The target was a DUF2622 domain-containing protein from Burkholderia, possibly a single domain of it. Its site spanned helix, strand and loop, mixing charged side chains with hydrophobic ones and exposed backbone. The binder was a nanobody, and both chains were numbered sequentially. All structures and binding effects described here were computed, and none was measured.

Target: MAKFTTRVVLHGVEESDTETYDKLHEAMEKAGFLRKIFGSDDKWYDLPPAEYNLDADLTCAAVRDKARAAANSVWKDNGVLTTEGVRQWIGLKPAK

Starting nanobody: EVQLVESGGGLVQAGGSLRLSCVASGITGGLKNMAWYRQPPGNERDWVATIYPYIIRYADSVKGRFTVSRDNAKNTLYLQMNSLEPEDTATYYCWDISRDIWGQGTLVTVSS

Backbone model:
């Protein structure tokens, strides 16, 4: 099962527009994406803003397209970058 | 080859309970990221709950009434539905998020 990290940008939406970004987060969650990442220490960590985690047996293009469809339901002028691979992090906050 | 089959749906009076099962076949590696969705008659599919390793999330409309659980020895996902209301009437689907595979659905009808 491959590990994917997806970043979404909403073009023309200010970072301070929390309502629009909250709608994005909800749409992404409904599409199966999570704003948290699970560490080898058996704990969840919060990802940076508008970054999403998905473990899937899908192609990178298929994961990108799922994220694009979710973002389109909120704000059509969006950008999506999906990367397959292991992640390393430091300084992320533990999720509750 | 991977298939999800829901069961346990039926007719129940308001205030009653049902337990739905979703059995996965053709799986290697067990169940991981799974969800329940429901489709009320004539409406779009609505999210009900998602289960990840060590995290379970619920829609506000079902919190406190529905419970998701998983038995990986049986490759089975469960949805325990309590205090059912007529608004819970829907076809319930399980979704293997990681494999992007849906079950066929099981109908739940809650009568007043």
């Amino acid at each position: 099962m491959a590990k994917f990290t997806t970043r979404v940008v909403l073009h023309g939406v200010e970072e301070s527009d929390t309502e629009t970004y909250d709608k994005l987060h909800e749409a992404m969650e409904k599409a199966g994406f999570l704003r948290k990442i699970f560490g080898s220490d058996d704990k969840w960590y919060d990802l940076p803003p508008a970054e999403y985690n998905l473990d899937a047996d899908l192609t990178c293009a298929a994961v990108r397209d799922k994220a694009r469809a979710a973002a389109n339901s909120v704000w059509k002028d969006n950008g999506v970058l999906t990367t397959e691979g292991v992640r390393q992090w430091i300084g992320l906050k533990p999720a509750k | 080859e991977v298939q999800l089959v829901e069961s346990g749906g039926g007719l129940v009076q308001a205030g009653g309970s049902l337990r739905l099962s979703c059995v996965a076949s053709g799986i290697t590696g067990g169940l991981k990221n799974m969800a329940w969705y429901r489709q009320p008659p004539g409406n779009e599919r609505d999210w009900v709950a998602t289960i990840y390793p060590y995290i379970i999330r619920y829609a506000d409309s079902v919190k406190g009434r529905f419970t998701v659980s998983r038995d990986n020895a049986k490759n089975t996902l469960y949805l325990q539905m309590n205090s059912l209301e007529p608004e819970d009437t829907a076809t319930y689907y399980c979704w293997d998020i990681s494999r992007d595979i849906w079950g066929q659905g099981t109908l739940v009808t809650v009568s007043s």

Each step was compared with the parent, the best design up to that point. The first mutation was S98D in CDR3, where Ser98 touched the target's Met1 and hydrogen-bonded to the backbone of its Asp55 and Asp57. The variant was predicted to bind worse and could not be placed reliably. A carboxylate was probably unwelcome between two target aspartates.

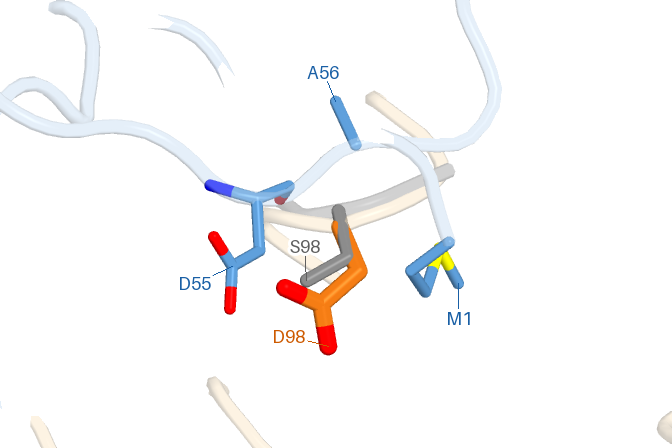
S98D near the target's Met1, Asp55 and Ala56, with the old side chain gray, the new one orange and target residues blue. These views use one predicted model apiece and draw its polar contacts as dashes; a bond that most other predictions lack is treated as absent in the text.

The next step combined Y52I, Y54F and R99I. In CDR2, Tyr52 lay against the target's Leu34 and Tyr54 against its Phe38, while Arg99 in CDR3 grazed its Met1 and Leu58. The trio was predicted to bind better and became the parent. Ile52 contacted the target's Glu29, Gly32 and Leu34, Phe54 met its Lys36 and Trp44, and Ile99 stayed peripheral. The binder's Thr50 replaced its Tyr37 in bonding to the backbone of target Lys30. CDR2 may have seated more snugly, though no single mutation could be credited.

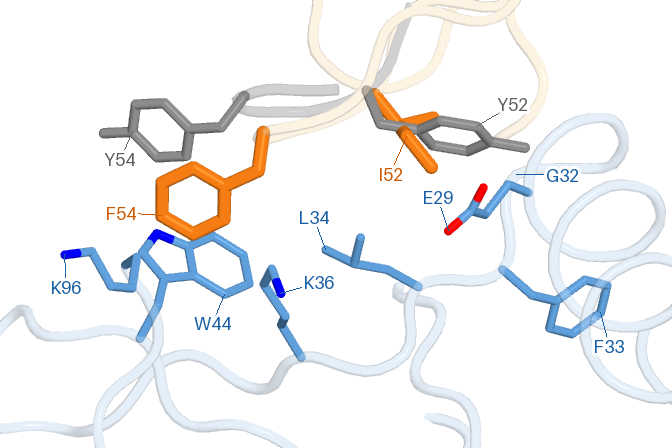
Y52I and Y54F near target Glu29, Leu34, Lys36 and Trp44, with the old binder laid onto the new pose.

S98W put an indole in place of the serine beside the target's Met1, Asp55 and Asp57. It was expected to reduce affinity sharply. No dependable pose emerged, perhaps because a rigid, bulky ring obstructed the close approach of the two backbones.

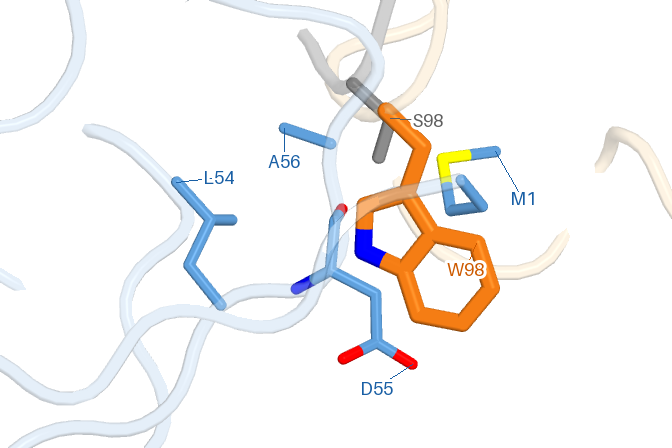
S98W beside target Met1, Leu54, Asp55 and Ala56.

P53A, S98D and D100Y followed together. Pro53 rested on the target's Leu34 and Trp44, Ser98 held its backbone bonds, and Asp100 brushed target Leu58 and Lys66. This design was far inferior by the score, with an uncertain placement. Asp98 was a suspect, having fared poorly alone, but the others could have contributed.

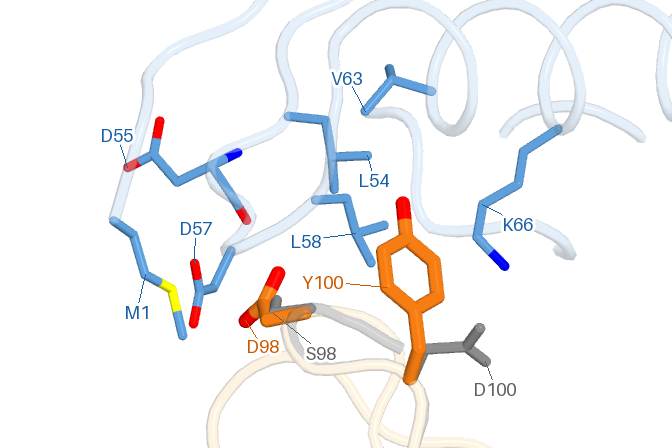
S98D and D100Y near target Asp55, Asp57 and Lys66, with the variant laid onto the earlier design's pose.

F54Y restored a hydroxyl to the ring lying against the target's Lys36 and Trp44. Much weaker binding was predicted, and the complex was poorly defined. Tyrosine had been accommodated at the start, beside target Phe38, so the hydroxyl may have clashed only in the newer arrangement.

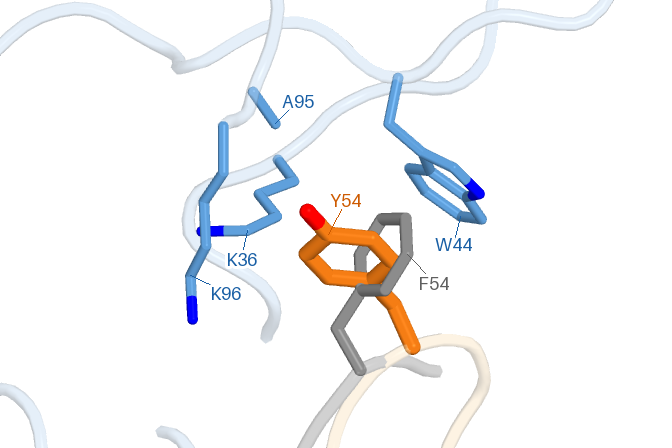
F54Y near target Lys36, Trp44, Ala95 and Lys96.

S98R again replaced the serine bonded to the backbone of target Asp55 and Asp57. The mutation was expected to enhance affinity and was carried forward. Arg98 gave up the first bond, kept the second, and lay along the target's Met1, Asp55 and Ala56. The binder's Asn33 also gained a bond to the backbone of target Gly32. A flexible, positive side chain plausibly suited this acidic stretch, although no salt bridge appeared.

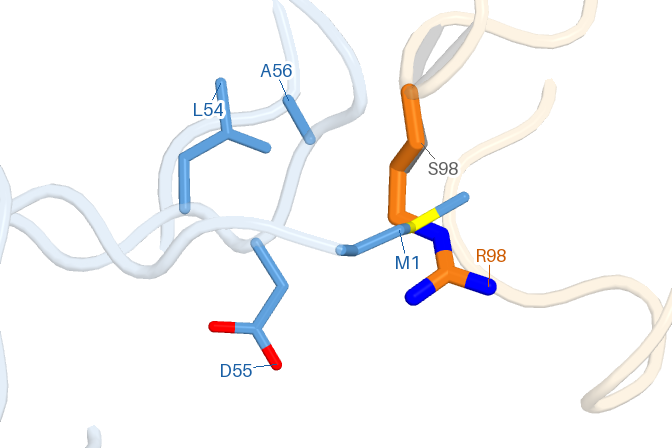
S98R alongside target Met1, Asp55 and Ala56.

T50G removed a CDR2 side chain that leaned on the target's Lys30 and hydrogen-bonded to its backbone. The variant was predicted to bind far worse. It had no convincing pose, consistent with threonine providing both a polar anchor and a small packing surface.

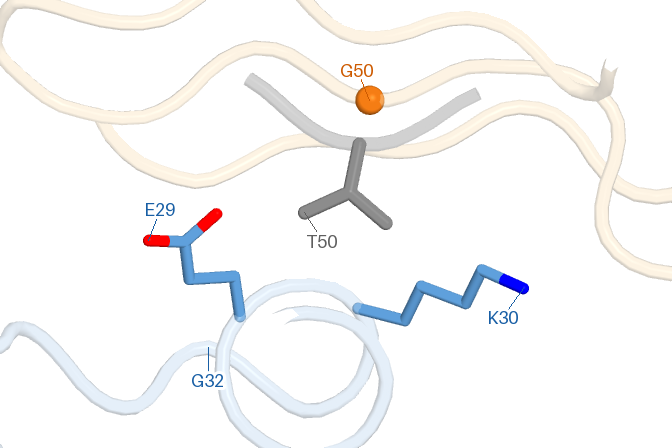
T50G beside target Glu29, Lys30 and Gly32.

R57L changed the CDR2 arginine that lay against the target's Glu29 and formed a salt bridge with it. This was expected to hurt considerably. The model settled on no trustworthy arrangement, suggesting that this parent relied on the charge pair.

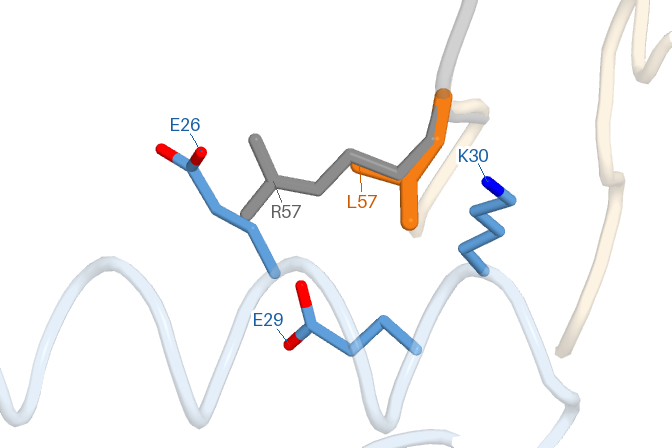
R57L near target Glu26, Glu29 and Lys30, with the variant laid onto the earlier design's pose.

Another step joined F54I, I97T and R98D. Phe54 contacted the target's Lys36 and Trp44, Ile97 its Ala31 and Gly32, and Arg98 its Met1 and Asp55 to Asp57 stretch. The combination was predicted to bind much more weakly, and its position was unresolved. Reduced hydrophobic contact and a negative charge facing target aspartates were both possible causes.

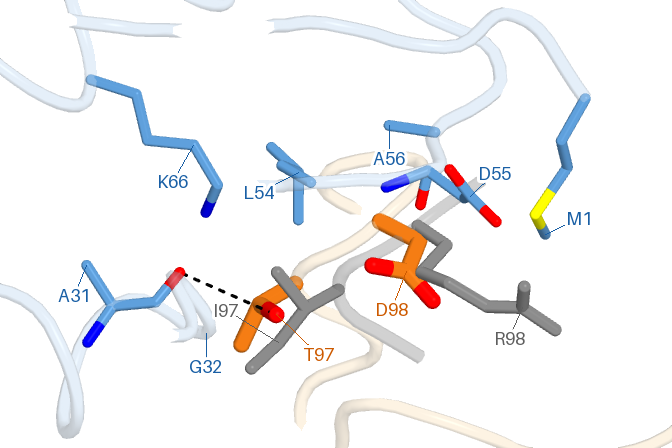
R98D and I97T among target Ala31, Gly32, Asp55 and Ala56.

F54R exchanged the ring on the target's Lys36 and Trp44 for a charged chain. By the score, it was far inferior. The nanobody adopted a different pose, with Arg54 touching target Met1 and forming a salt bridge with target Asp57. That pairing apparently could not replace the original fit.

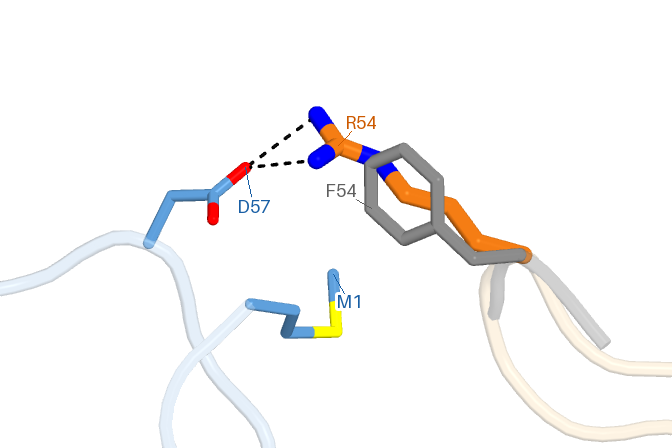
F54R with target Met1 and Asp57, the old binder laid onto the new pose.

D100L altered an aspartate that, in this parent, only skimmed the target's Leu58. A large loss of affinity was predicted, with no reliable pose. So slight a contact did not explain the result, though attraction to nearby target Lys66 may have mattered.

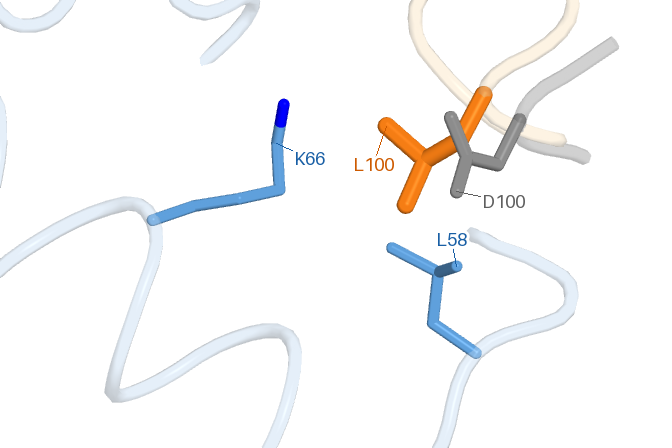
D100L near target Leu58 and Lys66.

N33F, R57S, I97V and R98N came as a group. Asn33 in CDR1 bonded to the backbone of target Gly32, Arg57 paired with target Glu29, Ile97 covered target Ala31 and Gly32, and Arg98 followed the acidic stretch. The design was predicted to bind much worse. Its pose shifted: the new Phe33 met target Leu34, Ser57 had no steady partner, Val97 kept only Gly32, and Asn98 made the backbone bonds serine had made. The binder's Thr50 lost its hold on target Lys30, so several anchors vanished at once, the likely cause.

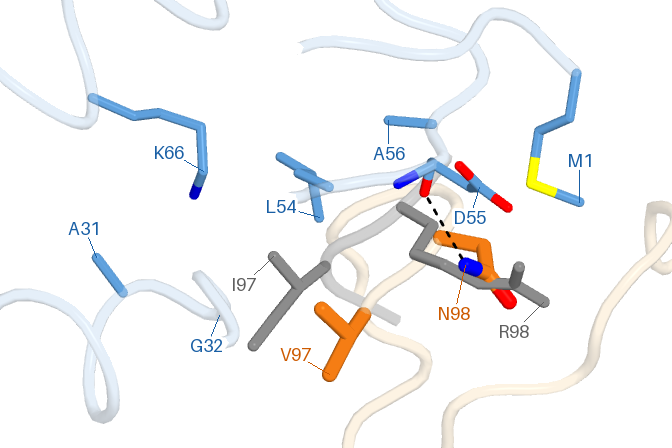
R98N and I97V near target Met1, Gly32, Asp55 and Ala56.

I97W enlarged the CDR3 residue over the target's Ala31 and Gly32. It was expected to hurt badly. Trp97 kept both contacts and also reached the target's Phe33, Leu54 and Lys66. The wider contact brought no predicted benefit, possibly because the ring crowded a spot suited to smaller groups.

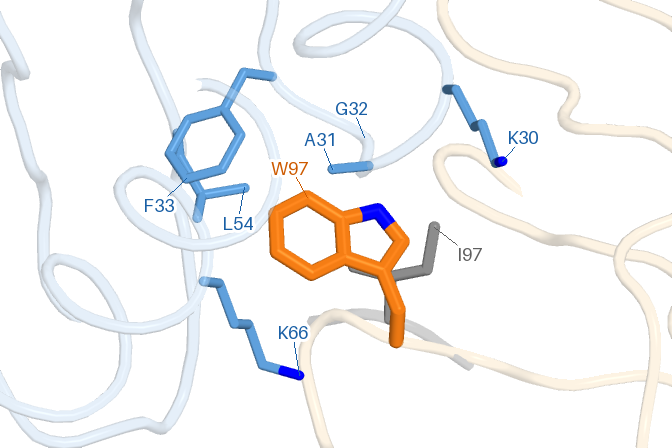
I97W among target Ala31, Gly32, Phe33, Leu54 and Lys66.

I97V shortened the same isoleucine, over target Ala31 and Gly32, by one carbon. This variant was predicted to bind more tightly and became the parent. Val97 touched only Gly32, so its own contacts did not explain the gain. The binder's Asp100 now formed a salt bridge with target Lys66, hinting at a small adjustment of the loop.

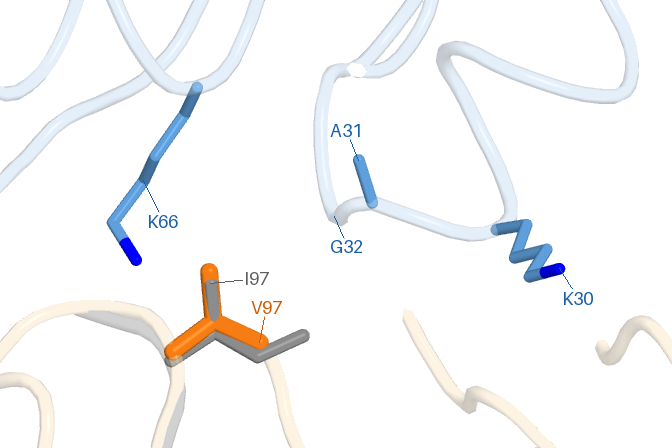
I97V near target Lys30, Ala31, Gly32 and Lys66.

I52G stripped away the side chain spanning the target's Glu29, Gly32 and Leu34. Affinity was expected to fall steeply. The nanobody could not be positioned with confidence, probably because glycine left a gap and loosened CDR2.

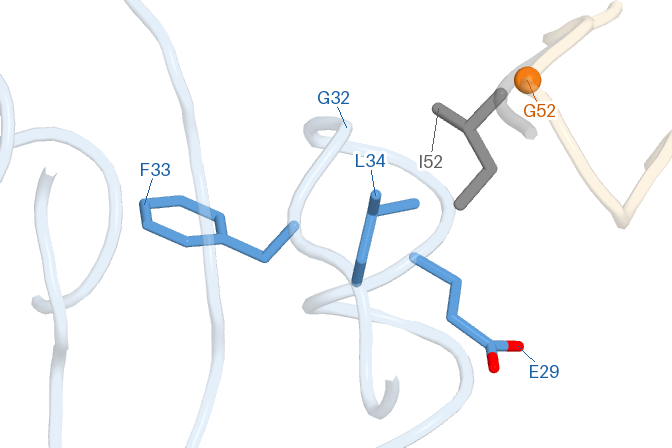
I52G beside target Glu29, Gly32, Phe33 and Leu34.

R57L, W95N, R98T and D100N were then combined. Arg57 and Asp100 formed salt bridges with target Glu29 and Lys66 respectively, Trp95 in CDR3 grazed that lysine, and Arg98 lay along the acidic stretch. The result was inferior by the score. Leu57 contacted target Glu29 and Lys30, Asn95 had no lasting partner, and Thr98 kept the backbone bond but lost contact with target Asp55. Asn100 only brushed target Leu58 and Lys66. Losing both salt bridges together may have been too costly.

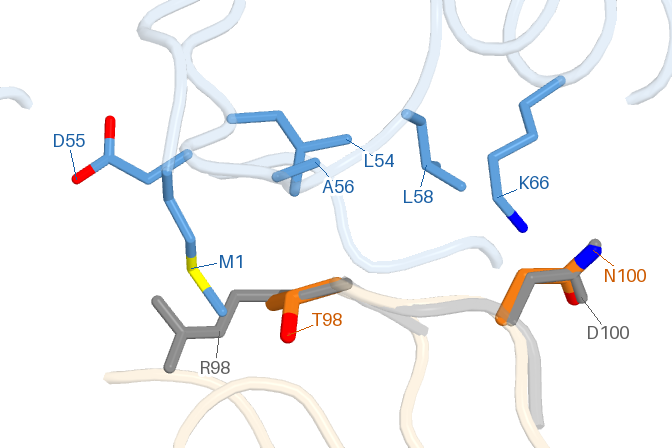
R98T and D100N near target Met1, Asp55, Leu58 and Lys66.

A further step brought together I55T, R57L, W95F and V97I. Ile55 and Arg57 both contacted target Glu29, the latter through its salt bridge, while Trp95 grazed target Lys66 and Val97 touched target Gly32. The set was predicted to bind better and was kept. Thr55 and Phe95 made only marginal contacts, and Leu57 lay across target Glu29 and Lys30. Ile97 regained target Ala31 and bonded through its backbone to target Lys66, while Asp100 kept its salt bridge and added contact with target Leu58. A firmer CDR3 may have offset the lost Glu29 pairing, but no mutation was isolated. Both R57L and the return to Ile97 had been unfavorable as single changes, so their effects appeared to depend on context.

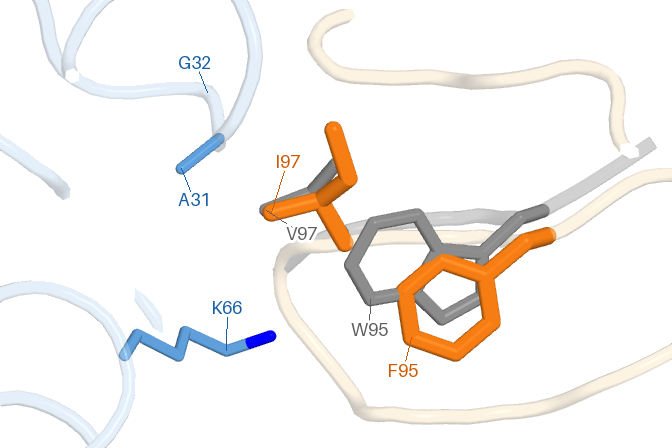
V97I and W95F near target Ala31, Gly32 and Lys66.

This design was the best overall, predicted to bind far better than the start and modelled with a confident interface. It carried Y52I, Y54F, I55T, R57L, W95F, S98R and R99I.

Final nanobody: EVQLVESGGGLVQAGGSLRLSCVASGITGGLKNMAWYRQPPGNERDWVATIIPFTILYADSVKGRFTVSRDNAKNTLYLQMNSLEPEDTATYYCFDIRIDIWGQGTLVTVSS

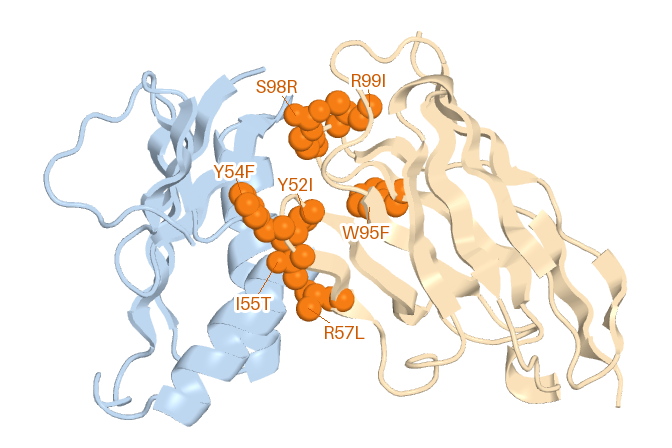
The final complex, with the target pale blue, the binder pale orange and side chains differing from the start as orange spheres.

The predictions favored a binder that gripped the target's Glu29 to Leu34 segment, with Thr50 and Asn33 bonding to its backbone and Trp47, Ile52 and Pro53 supplying hydrophobic contact. Position 54 did best with phenylalanine against target Lys36 and Trp44. In CDR3, they favored a modest branched side chain, isoleucine or valine, at 97, arginine at 98 along the acidic stretch, and aspartate at 100 near target Lys66. Position 57 suited arginine facing target Glu29, with leucine favored only alongside other changes. They disfavored glycine at 50 or 52, arginine or a restored tyrosine at 54, tryptophan at 97 or 98, aspartate at 98, and loss of the carboxylate at 100.